Mutating a nanobody against a bacterial cold-shock protein

The target is a cold-shock protein from Bacteroidota: MNKGVVKFFKEDKGYGFITNADTGQDIFFHVSDTKDQLFQNDEVTYEETRGKKGMQAINVKLDR

The starting nanobody, numbered sequentially rather than by an antibody scheme: QVQLVESGGGLVQAGGSLRLSCAASGFTISGKYAGWYRQAPGKEREFVAAILEDDSDKYYADSVKGRFTISRDNAKNTVYLQMNSLKPEDTAVYYCAVFDIDDDDDGDYKAYWGQGTQVTVSS

In silico complex, binder last:
């Protein structure tokens, strides 16, 4: 499980980026992989995947 | 056949410059998200730069901001990464990626990745 902060979310295009809280690295996410409505600067938890769609964040949800 | 091919990597001394190219075939990159990522041996991959559907929307990792510039030439169907003031810490395999993102609510998208090009920065 990773923790990060939403760097931006382009709602009209359905994607954004998360900055990992520990490494400072950014990772792509698509809206279909989110569990909550997200806004810029929201603190989130997420998982990384290396599946058919490449390296991205999945199971993205607010870190209460 | 859909393909992304990176080129322009190599060995360069610290302070030097390189320009990476990512040529797409079998699909067009115009209007799509394109980005560069890198992975050093024994480390996790990291985001480097992105250019969004509009060429004016660009994003950079803090570690490269001010030194690297992403751009796109739609006529050549190619994404570029201009890397200036290179440091040994920039040594990595660089990958380009293009995301074909459907705007509808179904969440469909395709991701295309290149095979990578090695950049080695010596001190």
């Amino acid at each position: 499980m990773n923790k990060g902060v939403v760097k931006f979310f382009k709602e009209d295009k359905g994607y954004g980026f998360i900055t990992n809280a520990d490494t400072g690295q950014d990772i792509f996410f698509h809206v279909s992989d989110t569990k909550d409505q997200l806004f810029q600067n929201d603190e989130v938890t997420y998982e990384e995947t290396r599946g058919k769609k490449g390296m991205q964040a999945i199971n993205v949800k607010l870190d209460r | 056949q859909v393909q992304l091919v990176e080129s322009g990597g190599g060995l360069v001394q610290a302070g030097g410059s390189l320009r990476l190219s990512c040529a797409a075939s079998g699909f067009t990159i115009s209007g799509k998200y394109a980005g560069w990522y890198r992975q050093a041996p024994g480390k996790e991959r990291e985001f480097v730069a992105a250019i969004l559907e509009d060429d004016s929307d660009k994003y950079y990792a803090d570690s490269v901001k001010g030194r690297f510039t992403i751009s796109r030439d739609n006529a050549k169907n190619t994404v570029y990464l201009q890397m200036n003031s290179l440091k040994p810490e920039d040594t990595a395999v660089y990958y380009c990626a293009v995301f074909d993102i459907d705007d509808d609510d179904d969440g469909d998208y395709k991701a295309y990745w290149g095979q990578g090009t090695q950049v080695t920065v010596s001190s």

Every structure and every statement about binding here comes from computation, with nothing measured in an experiment.

The first variant makes the mutation E53→D in the binder's CDR2, and the modelled interface deteriorates. Binder E53 lies against target Y15 and hydrogen-bonds to it, whereas the variant cannot be placed reliably on the target. Aspartate keeps the charge but is one methylene shorter, so reach may matter here. E53 stays.

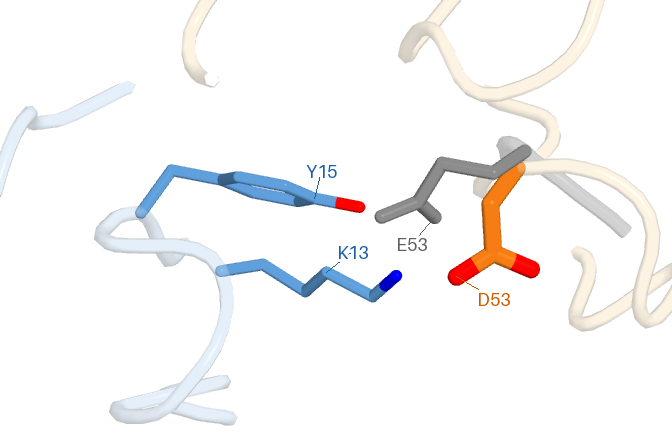
Binder mutation E53→D near target K13 and Y15, with the old side chain gray, the new one orange and target residues blue. Each close-up shows one of several predicted models, with close polar atoms joined by dashes; the text counts only contacts that most of the models share.

Y33→M in CDR1 together with I101→F in CDR3 is predicted to be beneficial. M33 keeps the tyrosine's contacts with target Y15 and F17. F101 retains target Y15 and F28 and also reaches H30, plausibly because a broad ring suits this aromatic surface. Elsewhere, binder D62 gains a salt bridge to target K7, and binder E44 is no longer close to the like-charged target E48, though some framework packing is lost. Neither mutation can be credited alone, and both enter the best design so far.

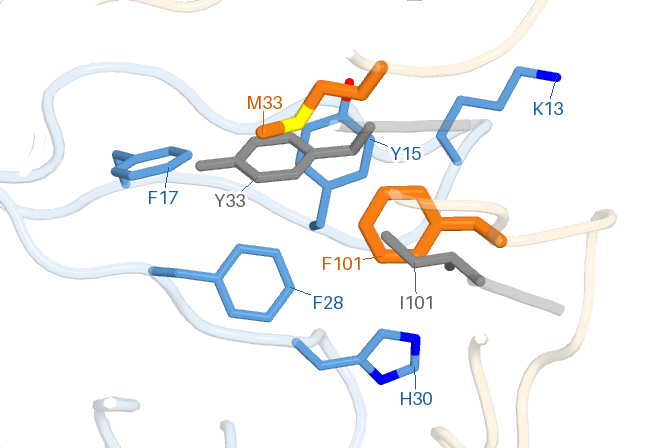
Binder mutations Y33→M and I101→F with target K13, Y15, F17, F28 and H30.

With D57→E in CDR2 and A111→N in CDR3, the modelled interaction gets weaker. Binder E57 preserves the salt bridge to target K10. A111 rested against target K53, but the polar N111 only grazes K52 and K53, and binder Y109 loses its backbone hydrogen bond to that same K53. This points toward position 111, without proving it. Both mutations are dropped.

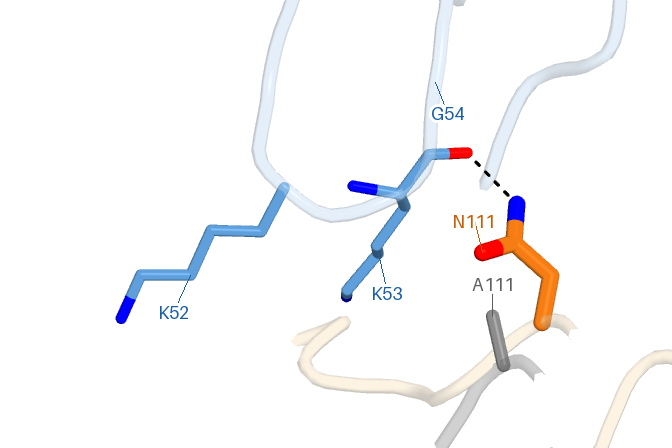
Binder mutation A111→N beside target K52, K53 and G54.

Y109→F in CDR3 is predicted to be neutral. Removing the hydroxyl costs a hydrogen bond to target Q56, but the ring still sits against target F28, H30 and K53, and the backbone hydrogen bond to K53 survives. The ring therefore seems more important than its hydroxyl. The design keeps Y109.

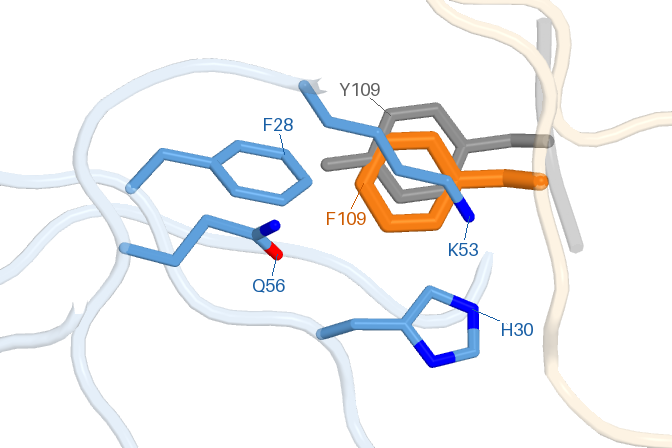
Binder mutation Y109→F among target F28, H30, K53 and Q56.

The next variant combines A34→V in CDR1 with F99→Y in CDR3, and the modelled interface improves. Binder residue 34 makes no lasting target contact in either form. F99 only brushed target K53 in the preceding best design, while Y99 settles against target F28. That ring contact is a plausible source of the gain, though valine could act indirectly. Both are carried forward.

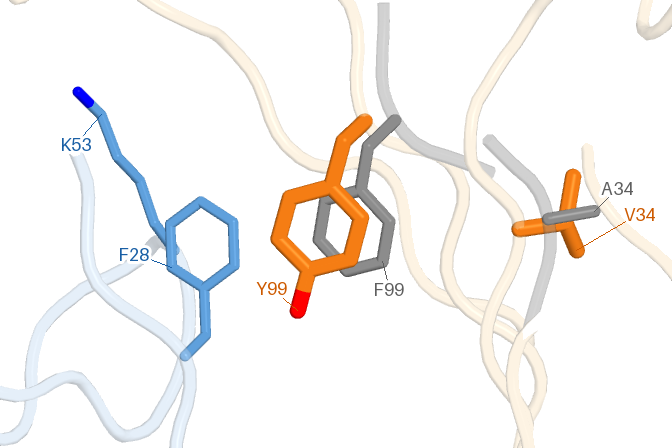
Binder mutations F99→Y and A34→V, shown with target F28 and K53.

L52→Y and Y59→I, both in CDR2, are predicted to weaken binding greatly. Binder L52 touched target F8 and Y15; tyrosine instead meets K10, K13 and Y15 and hydrogen-bonds to K13. Binder I59 keeps target F8 and adds F17. However, binder E53 loses its hold on target K13 and Y15, hydrogen bond included. The larger residue at 52 may displace its neighbor, so new contacts can come at a cost. Neither mutation is kept.

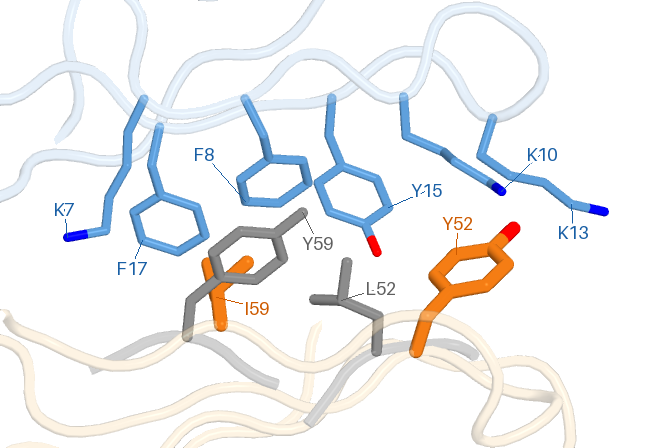
Binder mutations L52→Y and Y59→I with target K7, F8, K10, K13, Y15 and F17.

Pairing L52→G with Y109→A makes the modelled interaction much weaker. Binder G52 scarcely reaches target Y15, and A109 only skims the target around R50 to G54. The binder shifts position, losing the hydrogen bond from its E53 to target Y15 and the salt bridge from its E44 to target R50. Removing two large side chains probably leaves too little to hold it in place, and the pair is discarded.

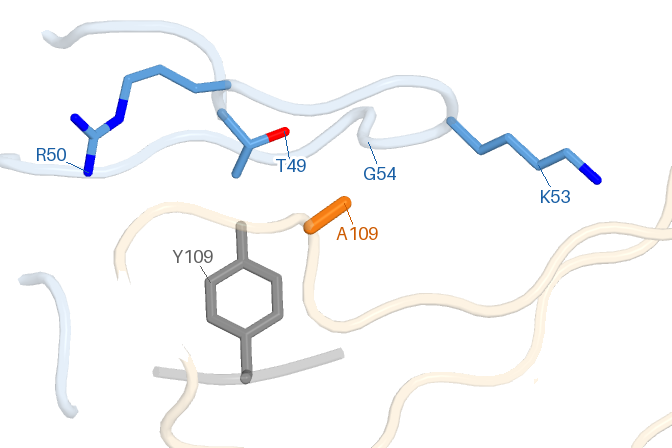
Binder mutation Y109→A with target T49, R50, K53 and G54, the old binder laid onto the new pose.

Y59→T with Y99→V is predicted to be strongly deleterious. Binder T59 still touches target F8 and gains a hydrogen bond to K7, but V99 loses the contact with target F28. Valine is probably too short to stand in for the ring, although the threonine may share the blame. Both tyrosines stay.

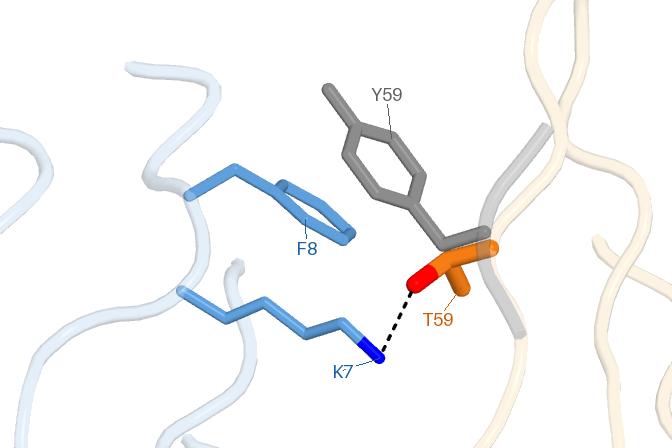
Binder mutation Y59→T next to target K7 and F8.

Under Y99→H alone, the modelled interface deteriorates sharply. Histidine still meets target F28, but binder Y109 loses its backbone hydrogen bond to target K53, and binder A111 loses contact with that lysine. Binder E44 also comes near target E48 again. A smaller, more polar ring may support the surrounding CDR3 less well, and Y99 is retained.

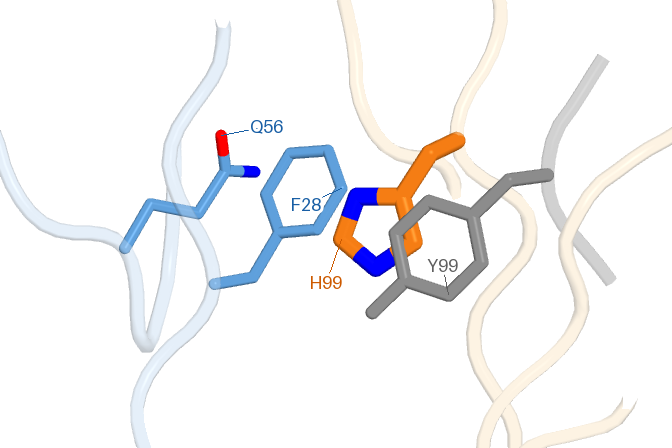
Binder mutation Y99→H with target F28 and Q56.

G107→L in CDR3 leaves predicted binding essentially unchanged. The glycine hardly touched target H30, and leucine rests against target S32. A hydrophobic side chain presumably gains little from a small polar partner, and the mutation is not adopted.

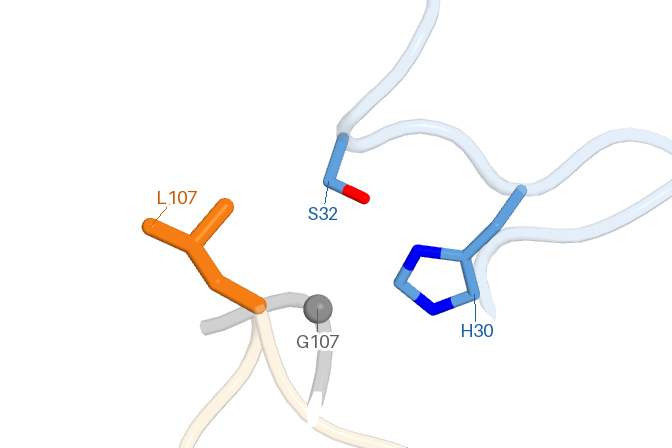
Binder mutation G107→L near target H30 and S32.

Y99→W is predicted to weaken binding substantially. Tryptophan keeps the contact with target F28, and binder M33 now touches F28 too, so the contacts do not explain the loss. Taken with the histidine result, this suggests that the site needs a particular ring size and shape. Y99 remains.

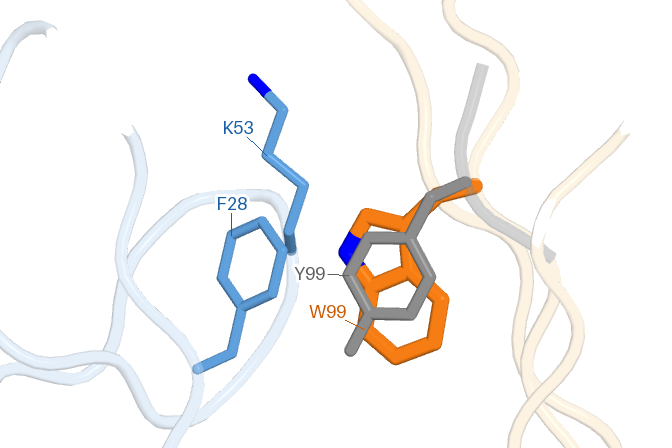
Binder mutation Y99→W with target F28 and K53.

With L52→W and A111→R, the modelled interaction becomes far weaker. The binder's L52 lay against target F8 and Y15, and its A111 against target K53, but the variant has no dependable binding arrangement. Tryptophan may be too bulky, and arginine would bring positive charge toward a lysine. The two effects cannot be separated, and neither mutation is retained.

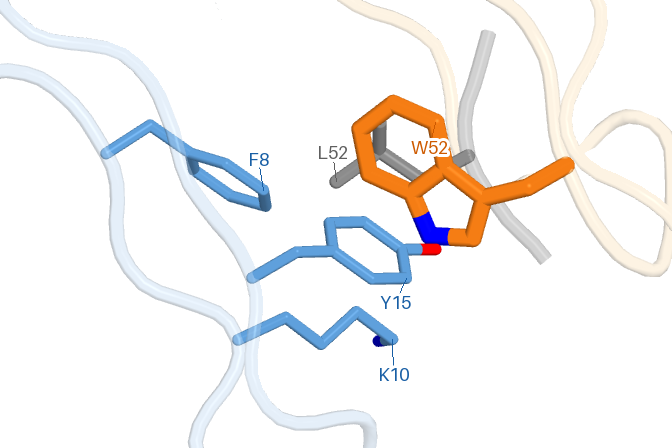
Binder mutation L52→W with target F8, K10 and Y15.

Y109→K plus A111→G is predicted to be severely deleterious. Both original binder residues leaned on target K53, and without them no trustworthy complex emerges. The mutations remove a ring and a methyl group while adding a positive charge near that lysine, any of which could contribute. The best design so far is unchanged.

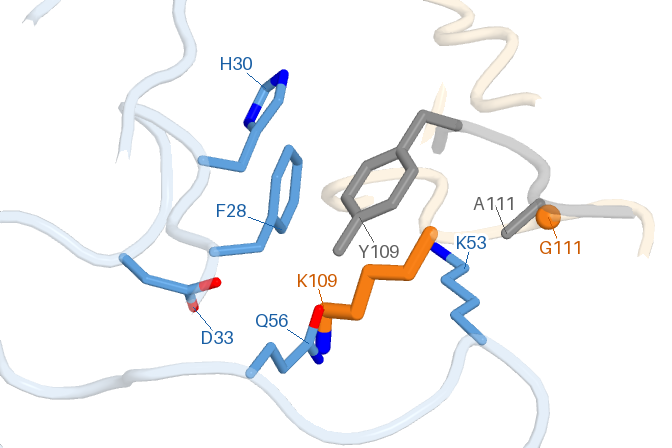
Binder mutations Y109→K and A111→G with target F28, H30, D33, K53 and Q56, the variant laid onto the earlier design's pose.

A111→V is predicted to strengthen binding greatly. Like alanine, valine lies against target K53, and binder W113 now hydrogen-bonds to the backbone of target K52. A lysine has a long hydrocarbon stem beneath its charged tip, and valine probably covers that stem more fully and steadies the loop. Since this is the only mutation, the gain belongs to it, and V111 joins the best design so far.

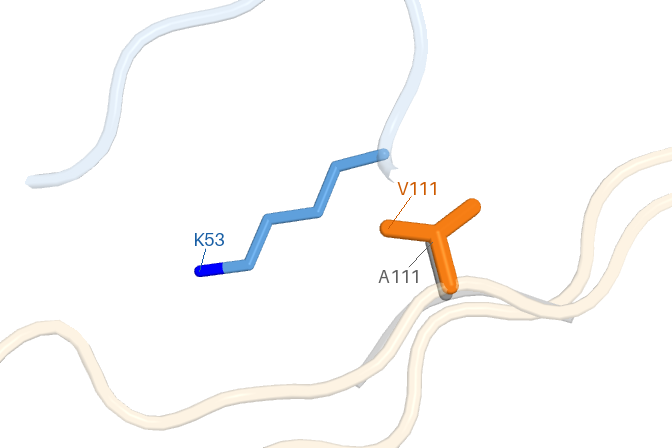
Binder mutation A111→V against target K53.

After Y109→Q, the modelled interface deteriorates markedly. Glutamine touches and hydrogen-bonds to target H30, but gives up the tyrosine's contacts with F28, K53 and Q56. Binder G107, V111 and W113 also lose interactions with the target's K52–K53 loop. Since phenylalanine was tolerated here, the ring appears to organize this whole patch. Y109 stays.

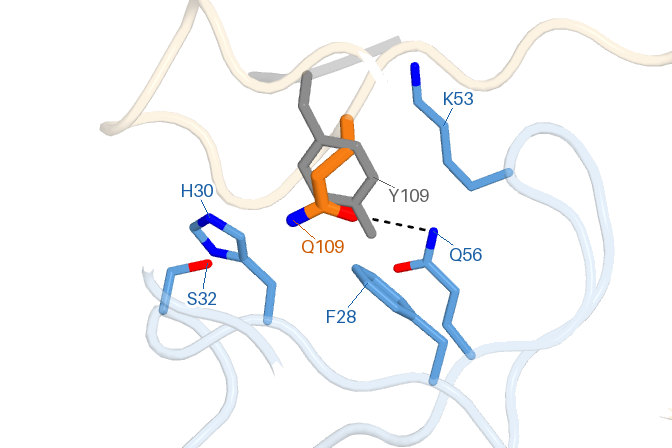
Binder mutation Y109→Q among target F28, H30, S32, K53 and Q56.

D105→S in CDR3 makes no appreciable difference to the modelled interaction. The aspartate touched target V31, while serine has no persistent partner. A carboxylate against a hydrophobic side chain probably contributed little to begin with. The design keeps D105.

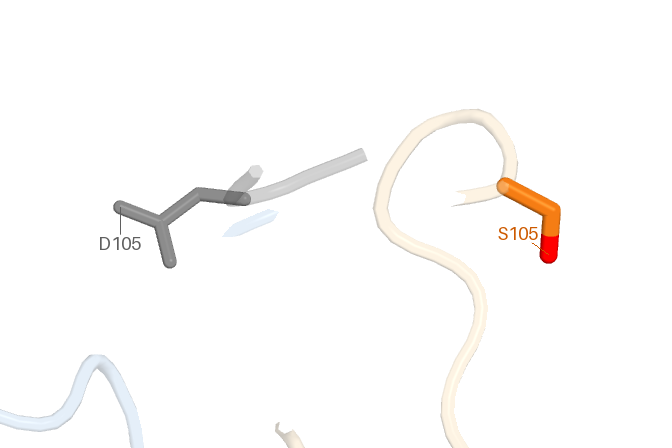
Binder mutation D105→S, with the old binder laid onto the new pose and no target residue close enough to draw.

E53→I combined with Y99→V is predicted to weaken binding drastically, and the variant finds no reliable position on the target. Isoleucine cannot make the hydrogen bond from binder E53 to target Y15, and valine lacks the ring that met target F28. Either loss could be responsible, so both mutations are set aside.

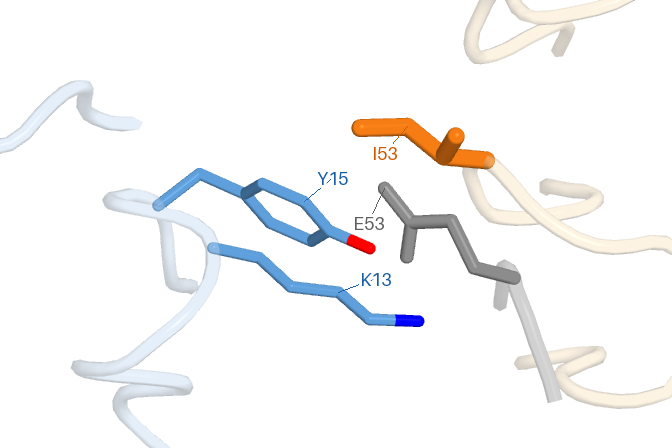
Binder mutation E53→I near target K13 and Y15.

The best design overall carries Y33→M, A34→V, F99→Y, I101→F and A111→V. Its interface is modelled with confidence, and it is predicted to bind much more strongly than the starting nanobody.

Its sequence is: QVQLVESGGGLVQAGGSLRLSCAASGFTISGKMVGWYRQAPGKEREFVAAILEDDSDKYYADSVKGRFTISRDNAKNTVYLQMNSLKPEDTAVYYCAVYDFDDDDDGDYKVYWGQGTQVTVSS

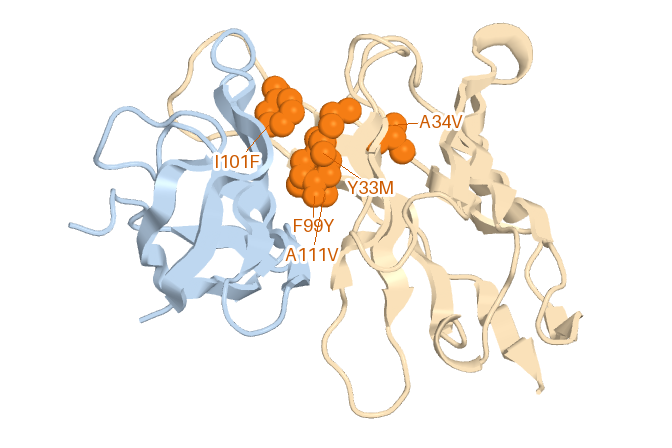
The whole final complex, with the target pale blue, the binder pale orange and side chains that differ from the start as orange spheres.

The predictions favor a binder that covers the target's exposed rings, F8, Y15, F17, F28 and H30, with well-fitted hydrophobic and aromatic side chains. In CDR3, that means tyrosine at 99, tyrosine or phenylalanine at 109, and valine at 111 against target K53. Binder M33 and F101, introduced together, cover Y15 and its neighbors, while binder F47, L52 and Y59 complete the surface toward F17 and F8.

Around this core, the models favor glutamate at binder position 53 for its hydrogen bond to target Y15. Binder E44, D57 and D62 pair with target R50, K10 and K7 respectively, though their individual contributions are untested. Binder positions 105 and 107 tolerate the substitutions tried.

The predictions argue against shortening binder E53, putting histidine or tryptophan at 99, or removing the ring at 109. With less certainty, because these were only tried in pairs, they also disfavor glycine or large aromatics at 52, valine at 99, and glycine, asparagine or arginine at 111.